Fitting a nanobody to a heme biosynthesis enzyme

The binder covers a mostly helical surface near the start of the target chain, where aromatic and aliphatic side chains lie among polar and charged ones. The target is a heme biosynthesis enzyme from Cytophagales, possibly just one domain of it, and the binder is a nanobody.

Target: METTNSRLTQLLSFYEEDPNDPFTLYALAMEYRPTDTGKARFFYEKLMAEHPEYVGTYYHAASLYLQLEEPELAQQAYQKGMQVSRQSGQLHAFSELQQAYNKMMGLDYEDD

Starting nanobody: EVQLVESGGGLVQAGGSLRLSCVASGITGRLDAMAWYRQPPGNERDWVATILGSRQSYADSVKGRFTVSRDNAKNTLYLQMNSLEPEDTATYYCWDYLRKIWGQGTLVTVSS

Predicted structure:
């Protein structure tokens, strides 16, 4: 029944052991997302600040910003994610970010 | 649709070994943040082991006996269980921290 508490307890223990591990930060953000958007935001923002090269963050951070009605922050997160994924050659991630960005901006069919 | 399917459970005598597999289907990414949990009969689901990137962590009760590993090419998470004891009897579940999904479970029964 309280599996969420057990998962959070273990993740917080991992965070205490290594507060800079991007997989731990990411997992914490995902666990907090449905119950505490403020803590989820904190961990996504820590990820973007401390691991700007970790492409996986940007899609979820932007999605959270849209949920929080922060479209300017969502735009910035998508743009940064596209920049990072392109520079690192992660074309699948770039394509997913670009598609989400275009949808948010109303640009779905712009050059066809 | 993303699913996790465990296998490899069964009946084994105390002191024996089993290797559990958790195969992810419908996944387009890596299995970077995964865990094993177990639910003894009539009890809550307890944490067993976690793999975050290249780091592994274990519950005290299984340290030195269990090893978690991952093969991203096969989209499979493993749990090698050695020196099994009757208290290891449980249904074992895999958990994906990033996708927030559980597998269906595989039963391990350790006889004395």
């Amino acid at each position: 029944m309280e599996t969420t508490n057990s998962r959070l307890t273990q993740l917080l223990s991992f965070y205490e052991e290594d507060p800079n591990d991007p997989f731990t930060l990411y997992a914490l953000a995902m666990e907090y997302r449905p119950t505490d958007t403020g803590k989820a935001r904190f961990f996504y923002e820590k990820l973007m600040a401390e691991h700007p090269e970790y492409v996986g963050t940007y899609y979820h951070a932007a999605s959270l910003y849209l949920q929080l009605e922060e479209p300017e922050l969502a735009q910035q997160a998508y743009q940064k994610g596209m920049q990072v994924s392109r520079q690192s050659g992660q074309l699948h991630a770039f394509s997913e970010l670009q598609q989400a960005y275009n949808k948010m901006m109303g640009l779905d069919y712009e050059d066809d | 649709e993303v699913q996790l399917v465990e296998s490899g459970g069964g009946l084994v005598q105390a002191g024996g070994s089993l290797r559990l597999s958790c195969v992810a289907s419908g996944i387009t990414g890596r299995l970077d943040a995964m865990a094993w949990y177990r639910q003894p009969p009539g009890n809550e689901r307890d944490w067993v082991a976690t793999i975050l990137g290249s780091r592994q962590s274990y519950a005290d009760s299984v340290k030195g006996r269990f090893t978690v590993s991952r093969d991203n090419a096969k989209n499979t998470l493993y749990l090698q269980m050695n020196s099994l004891e009757p208290e290891d009897t449980a249904t074992y579940y895999c958990w994906d921290y990033l996708r927030k999904i559980w597998g269906q479970g595989t039963l391990v029964t350790v006889s004395s």

All structures and binding outcomes here come from computed models of the complex, not from measurement. Nanobody residues are numbered sequentially along the chain. Each design makes replacements in the incumbent, the best binder so far, and is compared with it. Replaced residues always belong to the binder, and the partners they touch to the target.

Design 1. Problem: Lys100, in CDR3, rests on target Met30 and hydrogen-bonds to its backbone. What does Lys100 to Glu do? Solution: The design is a far poorer predicted binder, with no reliable pose. Glutamate cannot donate that hydrogen bond, and nearby target Glu31 probably repels it.

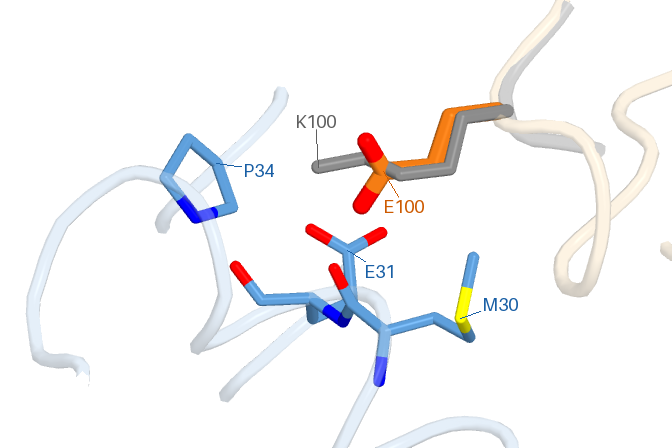
Lys100 to Glu near Met30, Glu31 and Pro34, with the old side chain gray, the new one orange and target residues blue, as in all close-ups. Each close-up shows one of several predicted models, with close polar atoms joined by dashes; the description keeps to bonds found in a majority of the models.

Design 2. Problem: What if the same contact with Met30 is changed by Lys100 to Arg? Solution: The calculation favors this design, which becomes the incumbent. Arg100 gives up the backbone bond but lies against Met30, Glu31 and Pro34 and forms a salt bridge with Glu31. Its longer reach apparently pays, despite the like charge of target Arg7 close by.

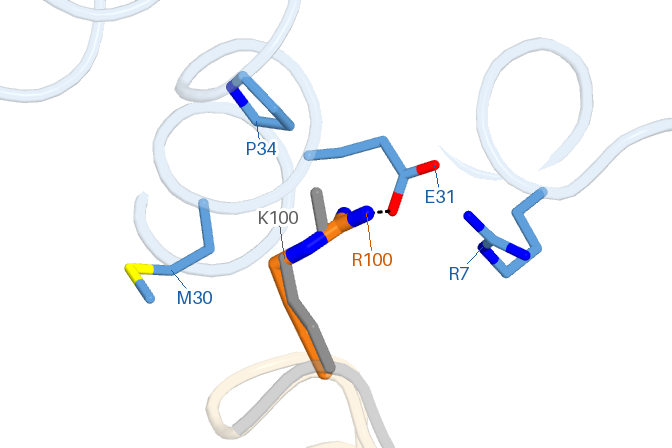
Lys100 to Arg among Arg7, Met30, Glu31 and Pro34.

Design 3. Problem: Gly53 in CDR2 grazes Phe23, while Tyr97 in CDR3 contacts Leu11 and Ala27. How do Gly53 to Glu and Tyr97 to Phe fare? Solution: By the model, binding is much less likely. No dependable pose emerges, and the effects of the added charge and the lost hydroxyl cannot be separated.

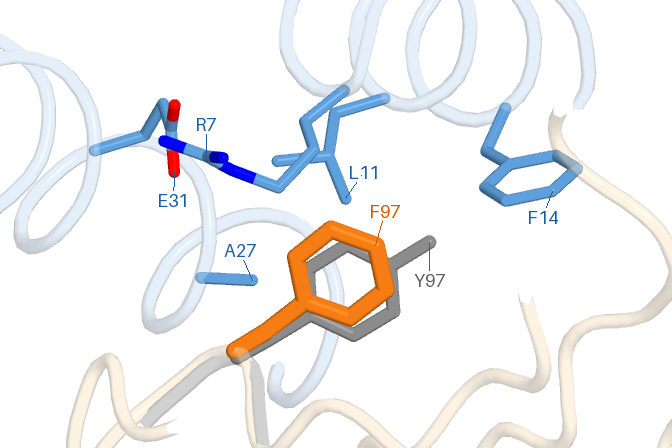
Tyr97 to Phe near Leu11, Ala27 and Glu31.

Design 4. Problem: Thr50 touches Phe14, Leu52 touches Phe14 and Phe23, and Arg100 pairs with Glu31. What follows from Thr50 to Ile, Leu52 to Ile and Arg100 to Lys? Solution: Predicted binding is about unchanged, and the incumbent stays. The isoleucines keep the aromatic contacts, and Lys100 returns to the Met30 backbone. Gains elsewhere, including binder Arg55 against Phe14, may offset the lost salt bridge.

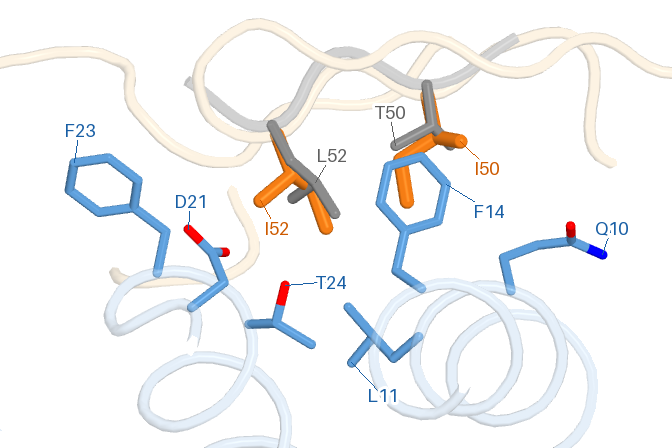
Thr50 to Ile and Leu52 to Ile beside Phe14 and Phe23.

Design 5. Problem: Asp32 in CDR1 lies against Phe23, and Tyr97 against Leu11 and Ala27. What comes of Asp32 to Val with Tyr97 to Phe? Solution: The pair is strongly disfavored by the calculation. Greasier side chains might seem suited to these nonpolar partners, but the model finds no convincing pose to explain the result.

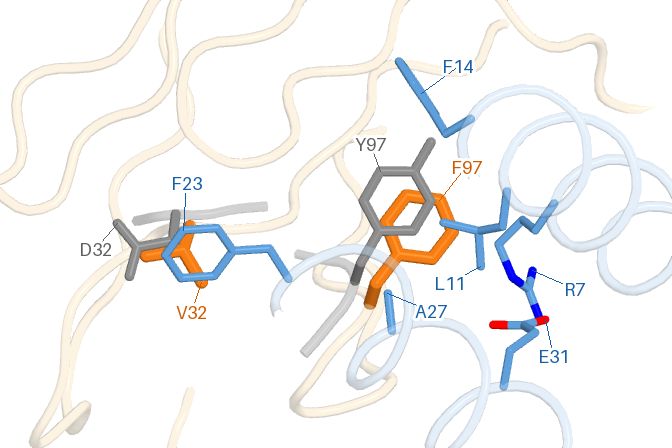
Asp32 to Val and Tyr97 to Phe near Leu11, Phe23 and Ala27.

Design 6. Problem: Asp32 contacts Phe23, and Gly53 just brushes it. What about Asp32 to Trp and Gly53 to Asp? Solution: This is a much poorer predicted binder, with no trustworthy placement. Enlarging both residues may crowd Phe23, though neither replacement is tested alone.

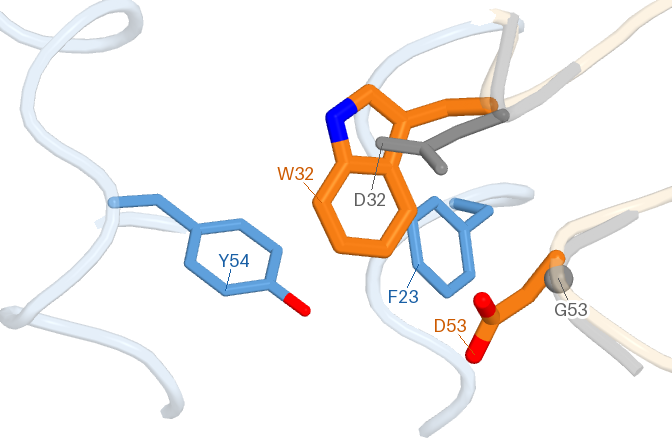
Asp32 to Trp and Gly53 to Asp near Phe23 and Tyr54.

Design 7. Problem: Arg100 spans Met30, Glu31 and Pro34. How does Arg100 to Asn compare? Solution: The design is far less likely to bind, by the model, and its pose is unresolved. Short, neutral asparagine presumably can neither cover Met30 as well nor replace the salt bridge.

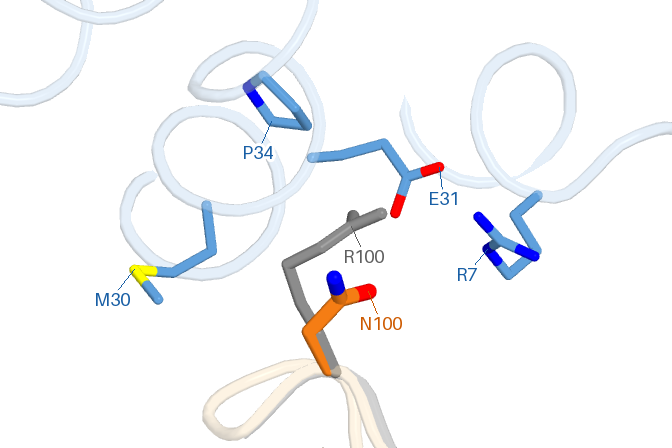
Arg100 to Asn near Met30, Glu31 and Pro34.

Design 8. Problem: Gly53 hardly reaches Phe23. What does Gly53 to Glu do by itself? Solution: The calculation heavily disfavors it and yields no reliable pose. This replacement alone could account for design 3, although glycine's faint contact does not explain why.

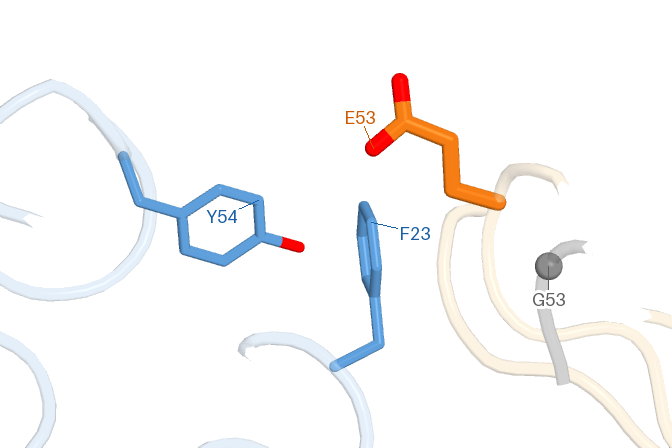
Gly53 to Glu near Phe23 and Tyr54.

Design 9. Problem: Binder Arg30 has no steady partner, Tyr97 meets Leu11 and Ala27, and Arg100 pairs with Glu31. How do Arg30 to Ser, Tyr97 to Phe and Arg100 to Lys fare? Solution: They give a far poorer predicted binder without a settled pose. Lysine is tolerated in earlier designs, so suspicion falls on the other replacements or the combination.

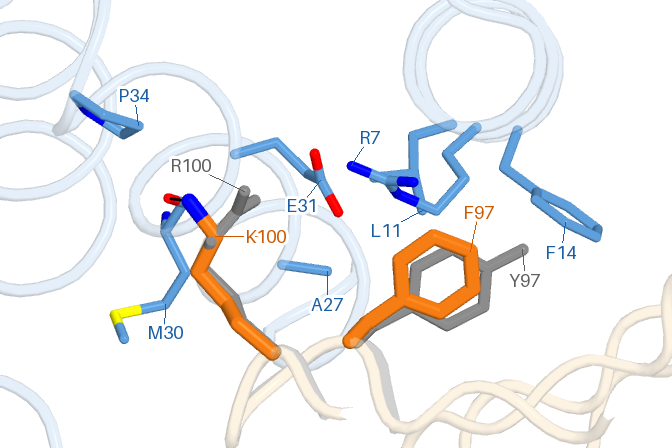
Tyr97 to Phe and Arg100 to Lys near Leu11, Ala27, Met30 and Glu31.

Design 10. Problem: Asp32 touches Phe23, Ala33 has no steady partner, and Tyr97 touches Leu11 and Ala27. What results from Asp32 to Val, Ala33 to Leu and Tyr97 to Phe? Solution: The design is more likely to bind, by the model, and takes over as incumbent. Val32 keeps Phe23, Phe97 lies on Arg7 and Leu11, and Leu33 lightly touches Leu11, Phe23, Thr24 and Ala27. Only Leu33 distinguishes this from design 5, so it rescues that combination, probably by filling a largely nonpolar gap.

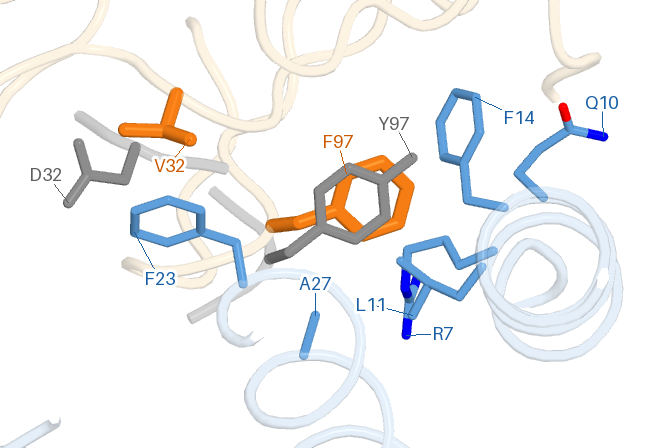
Asp32 to Val and Tyr97 to Phe near Arg7, Leu11 and Phe23.

Design 11. Problem: In CDR2, Leu52 contacts Phe14 and Phe23, Arg55 contacts Phe14 and pairs with Glu17, and Ser57 skims Gln10 and Phe14. What of Leu52 to Ile, Arg55 to Met and Ser57 to Asp? Solution: The set is sharply disfavored by the calculation, with no credible pose. Removing a positive charge and adding a negative one plausibly suits target Glu17 and Asp18 badly.

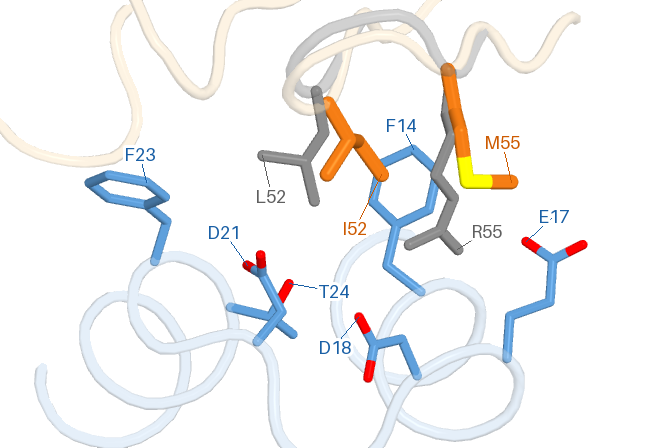
Leu52 to Ile and Arg55 to Met near Phe14, Glu17, Asp18 and Phe23.

Design 12. Problem: Arg55 forms a salt bridge with Glu17, and Arg100 with Glu31. What happens with Arg55 to Ser and Arg100 to His? Solution: Binding becomes much less likely, by the model, which cannot place the nanobody reliably. Both new side chains are shorter and largely uncharged, so both bridges are probably lost.

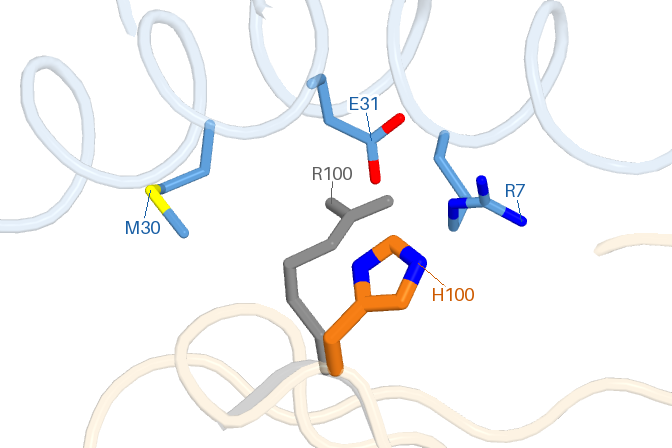
Arg100 to His near Arg7, Met30 and Glu31.

Design 13. Problem: Gly53 now has no steady contact, and Ser57 only skims Gln10 and Phe14. How do Gly53 to Glu and Ser57 to Arg compare? Solution: This is a better predicted binder and the new incumbent. Arg57 hydrogen-bonds to Ser13, lies on Ser13 and Phe14, and forms a salt bridge with Glu17, while binder Thr50 gains a hydrogen bond to Gln10. Glu53 merely grazes Phe23, so arginine is the likelier contributor, though it is not tested alone.

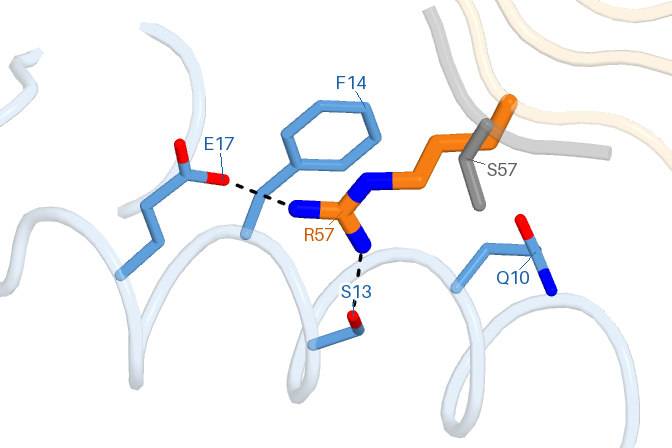
Ser57 to Arg among Gln10, Ser13, Phe14 and Glu17.

Design 14. Problem: Arg55 and Arg57 both engage Phe14 and Glu17, and Phe97 contacts Arg7 and Leu11. What follows from Arg55 to Ser, Arg57 to Lys and Phe97 to Tyr? Solution: The calculation strongly disfavors the design. The nanobody shifts: Ser55 and Lys57 land on Phe23, Lys57 pairs with Asp21, and Tyr97 moves to Ala27, Met30 and Glu31. Losing the hold on Glu17 may permit the slide.

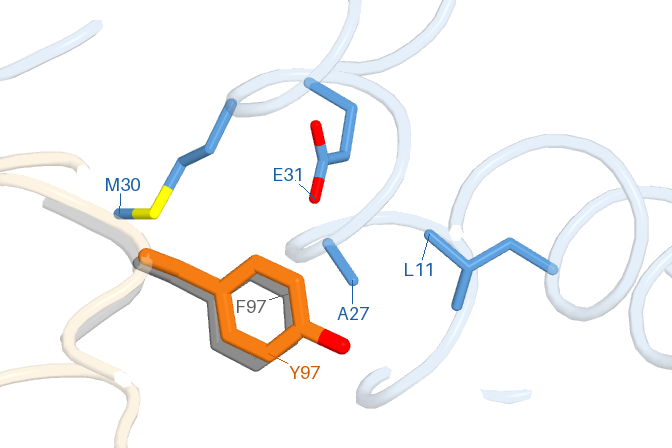
Phe97 to Tyr near Leu11, Ala27, Met30 and Glu31.

Design 15. Problem: Arg55 pairs with Glu17, Gln56 has no steady partner, and Arg100 pairs with Glu31. What about Arg55 to Leu, Gln56 to Thr and Arg100 to Lys? Solution: The result is a much poorer predicted binder. The pose moves, with Leu55 on target Phe23 and Tyr54, Thr56 brushing Phe23, and Lys100 on Pro34 and the Met30 backbone. These contacts seem poor compensation for the lost salt bridges.

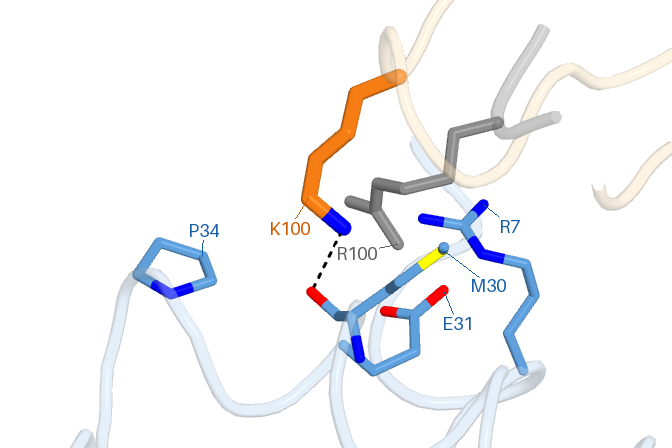
Arg100 to Lys near Met30, Glu31 and Pro34.

Design 16. Problem: Leu33 now sits against Leu11. What does Leu33 to Phe do? Solution: By the model, this design is far less likely to bind. The ring reaches Arg7, Gln10 and Leu11, but the pose shifts, and binder framework residues Tyr37 and Arg45 lose Thr3, with Tyr37 also losing its bond to Ser6. Phenylalanine probably overfills the space.

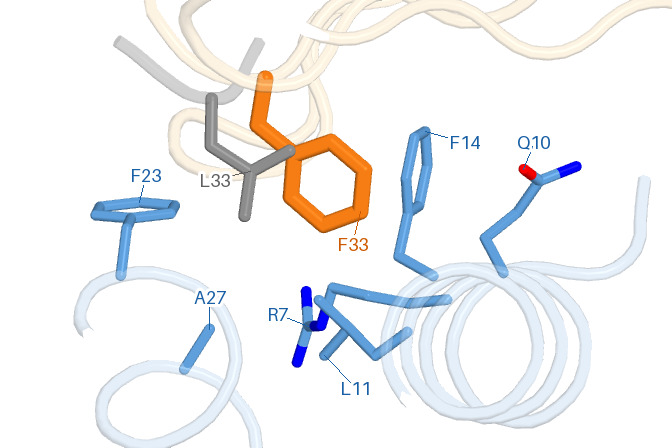
Leu33 to Phe among Arg7, Gln10 and Leu11.

Design 17. Problem: Glu53 grazes Phe23, Trp95 lies on Arg7, and Arg100 engages Met30 and Glu31. How do Glu53 to Val, Trp95 to Glu and Arg100 to His fare? Solution: They are heavily disfavored by the calculation. Val53 contacts Phe23 and Glu95 forms a salt bridge with Arg7, but His100 only brushes Arg7, and framework contacts with Thr3 and Ser6 are lost. The new bridge apparently cannot repay these losses and the missing tryptophan ring.

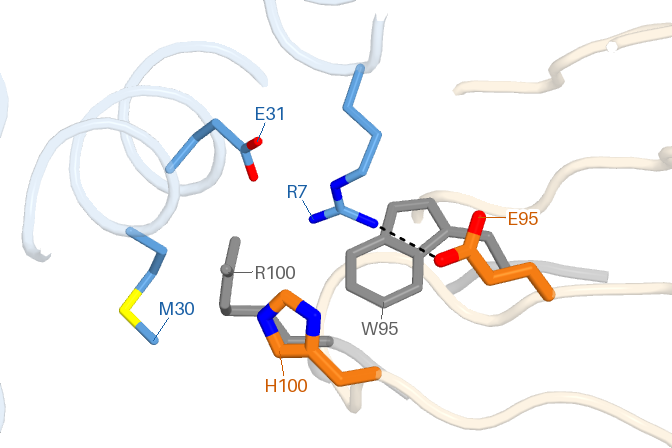
Trp95 to Glu and Arg100 to His near Arg7, Met30 and Glu31.

Design 18. Problem: Arg57 engages Ser13, Phe14 and Glu17, while Leu98 touches Phe23 and Tyr26. What comes of Arg57 to Leu and Leu98 to Pro? Solution: A far poorer predicted binder results. Leu57 contacts Gln10 and Phe14 without the hydrogen bond or salt bridge, and Pro98 keeps only Tyr26. Either loss could matter, and proline may also constrain CDR3.

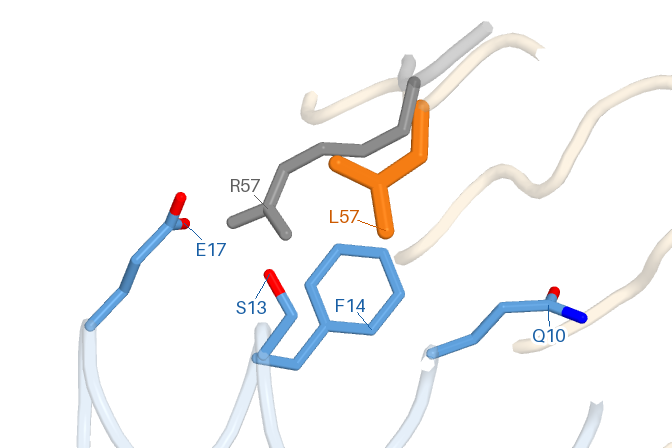
Arg57 to Leu near Gln10, Ser13, Phe14 and Glu17.

Design 19. Problem: Arg55 lies along Phe14 and pairs with Glu17. What does Arg55 to Val do alone? Solution: The model makes binding much less likely. Val55 moves to Phe23 and binder Leu33 to Tyr26, Ala27 and Met30. The shift resembles those in designs 14 and 15, suggesting that Arg55 holds the nanobody in register.

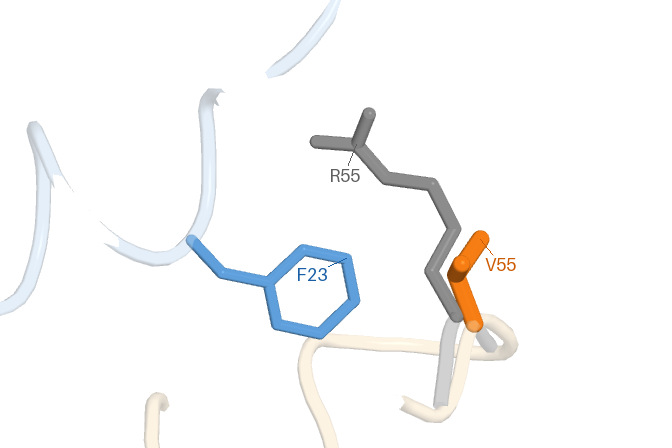
Arg55 to Val beside Phe23.

Design 13 is the best overall, a far better predicted binder than the start, with a confidently modelled interface. It carries Asp32 to Val, Ala33 to Leu, Gly53 to Glu, Ser57 to Arg, Tyr97 to Phe and Lys100 to Arg.

Final nanobody: EVQLVESGGGLVQAGGSLRLSCVASGITGRLVLMAWYRQPPGNERDWVATILESRQRYADSVKGRFTVSRDNAKNTLYLQMNSLEPEDTATYYCWDFLRRIWGQGTLVTVSS

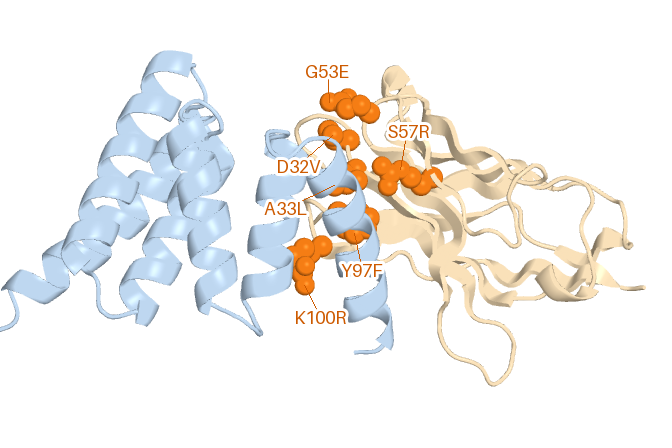
The final complex, with the target pale blue, the binder pale orange and side chains that differ from the start as orange spheres.

For this target, the predictions favor a nonpolar center flanked by long, positive side chains. Binder Val32, Leu33, Leu52, Phe97 and Leu98 cover target Leu11, Phe14, Phe23 and Tyr26, with leucine the preferred size at position 33. Arginines at 55 and 57 meet target Glu17, and one at 100 meets Glu31. Trp95 lies on target Arg7, Thr50 bonds to Gln10, and the framework covers Thr3 and Ser6.

The predictions argue against shortening or neutralizing those arginines, putting an acid at 100, or putting phenylalanine at 33. They also depend on context: Val32 with Phe97 is favored only once Leu33 is present, and Glu53 only alongside Arg57 in that later background.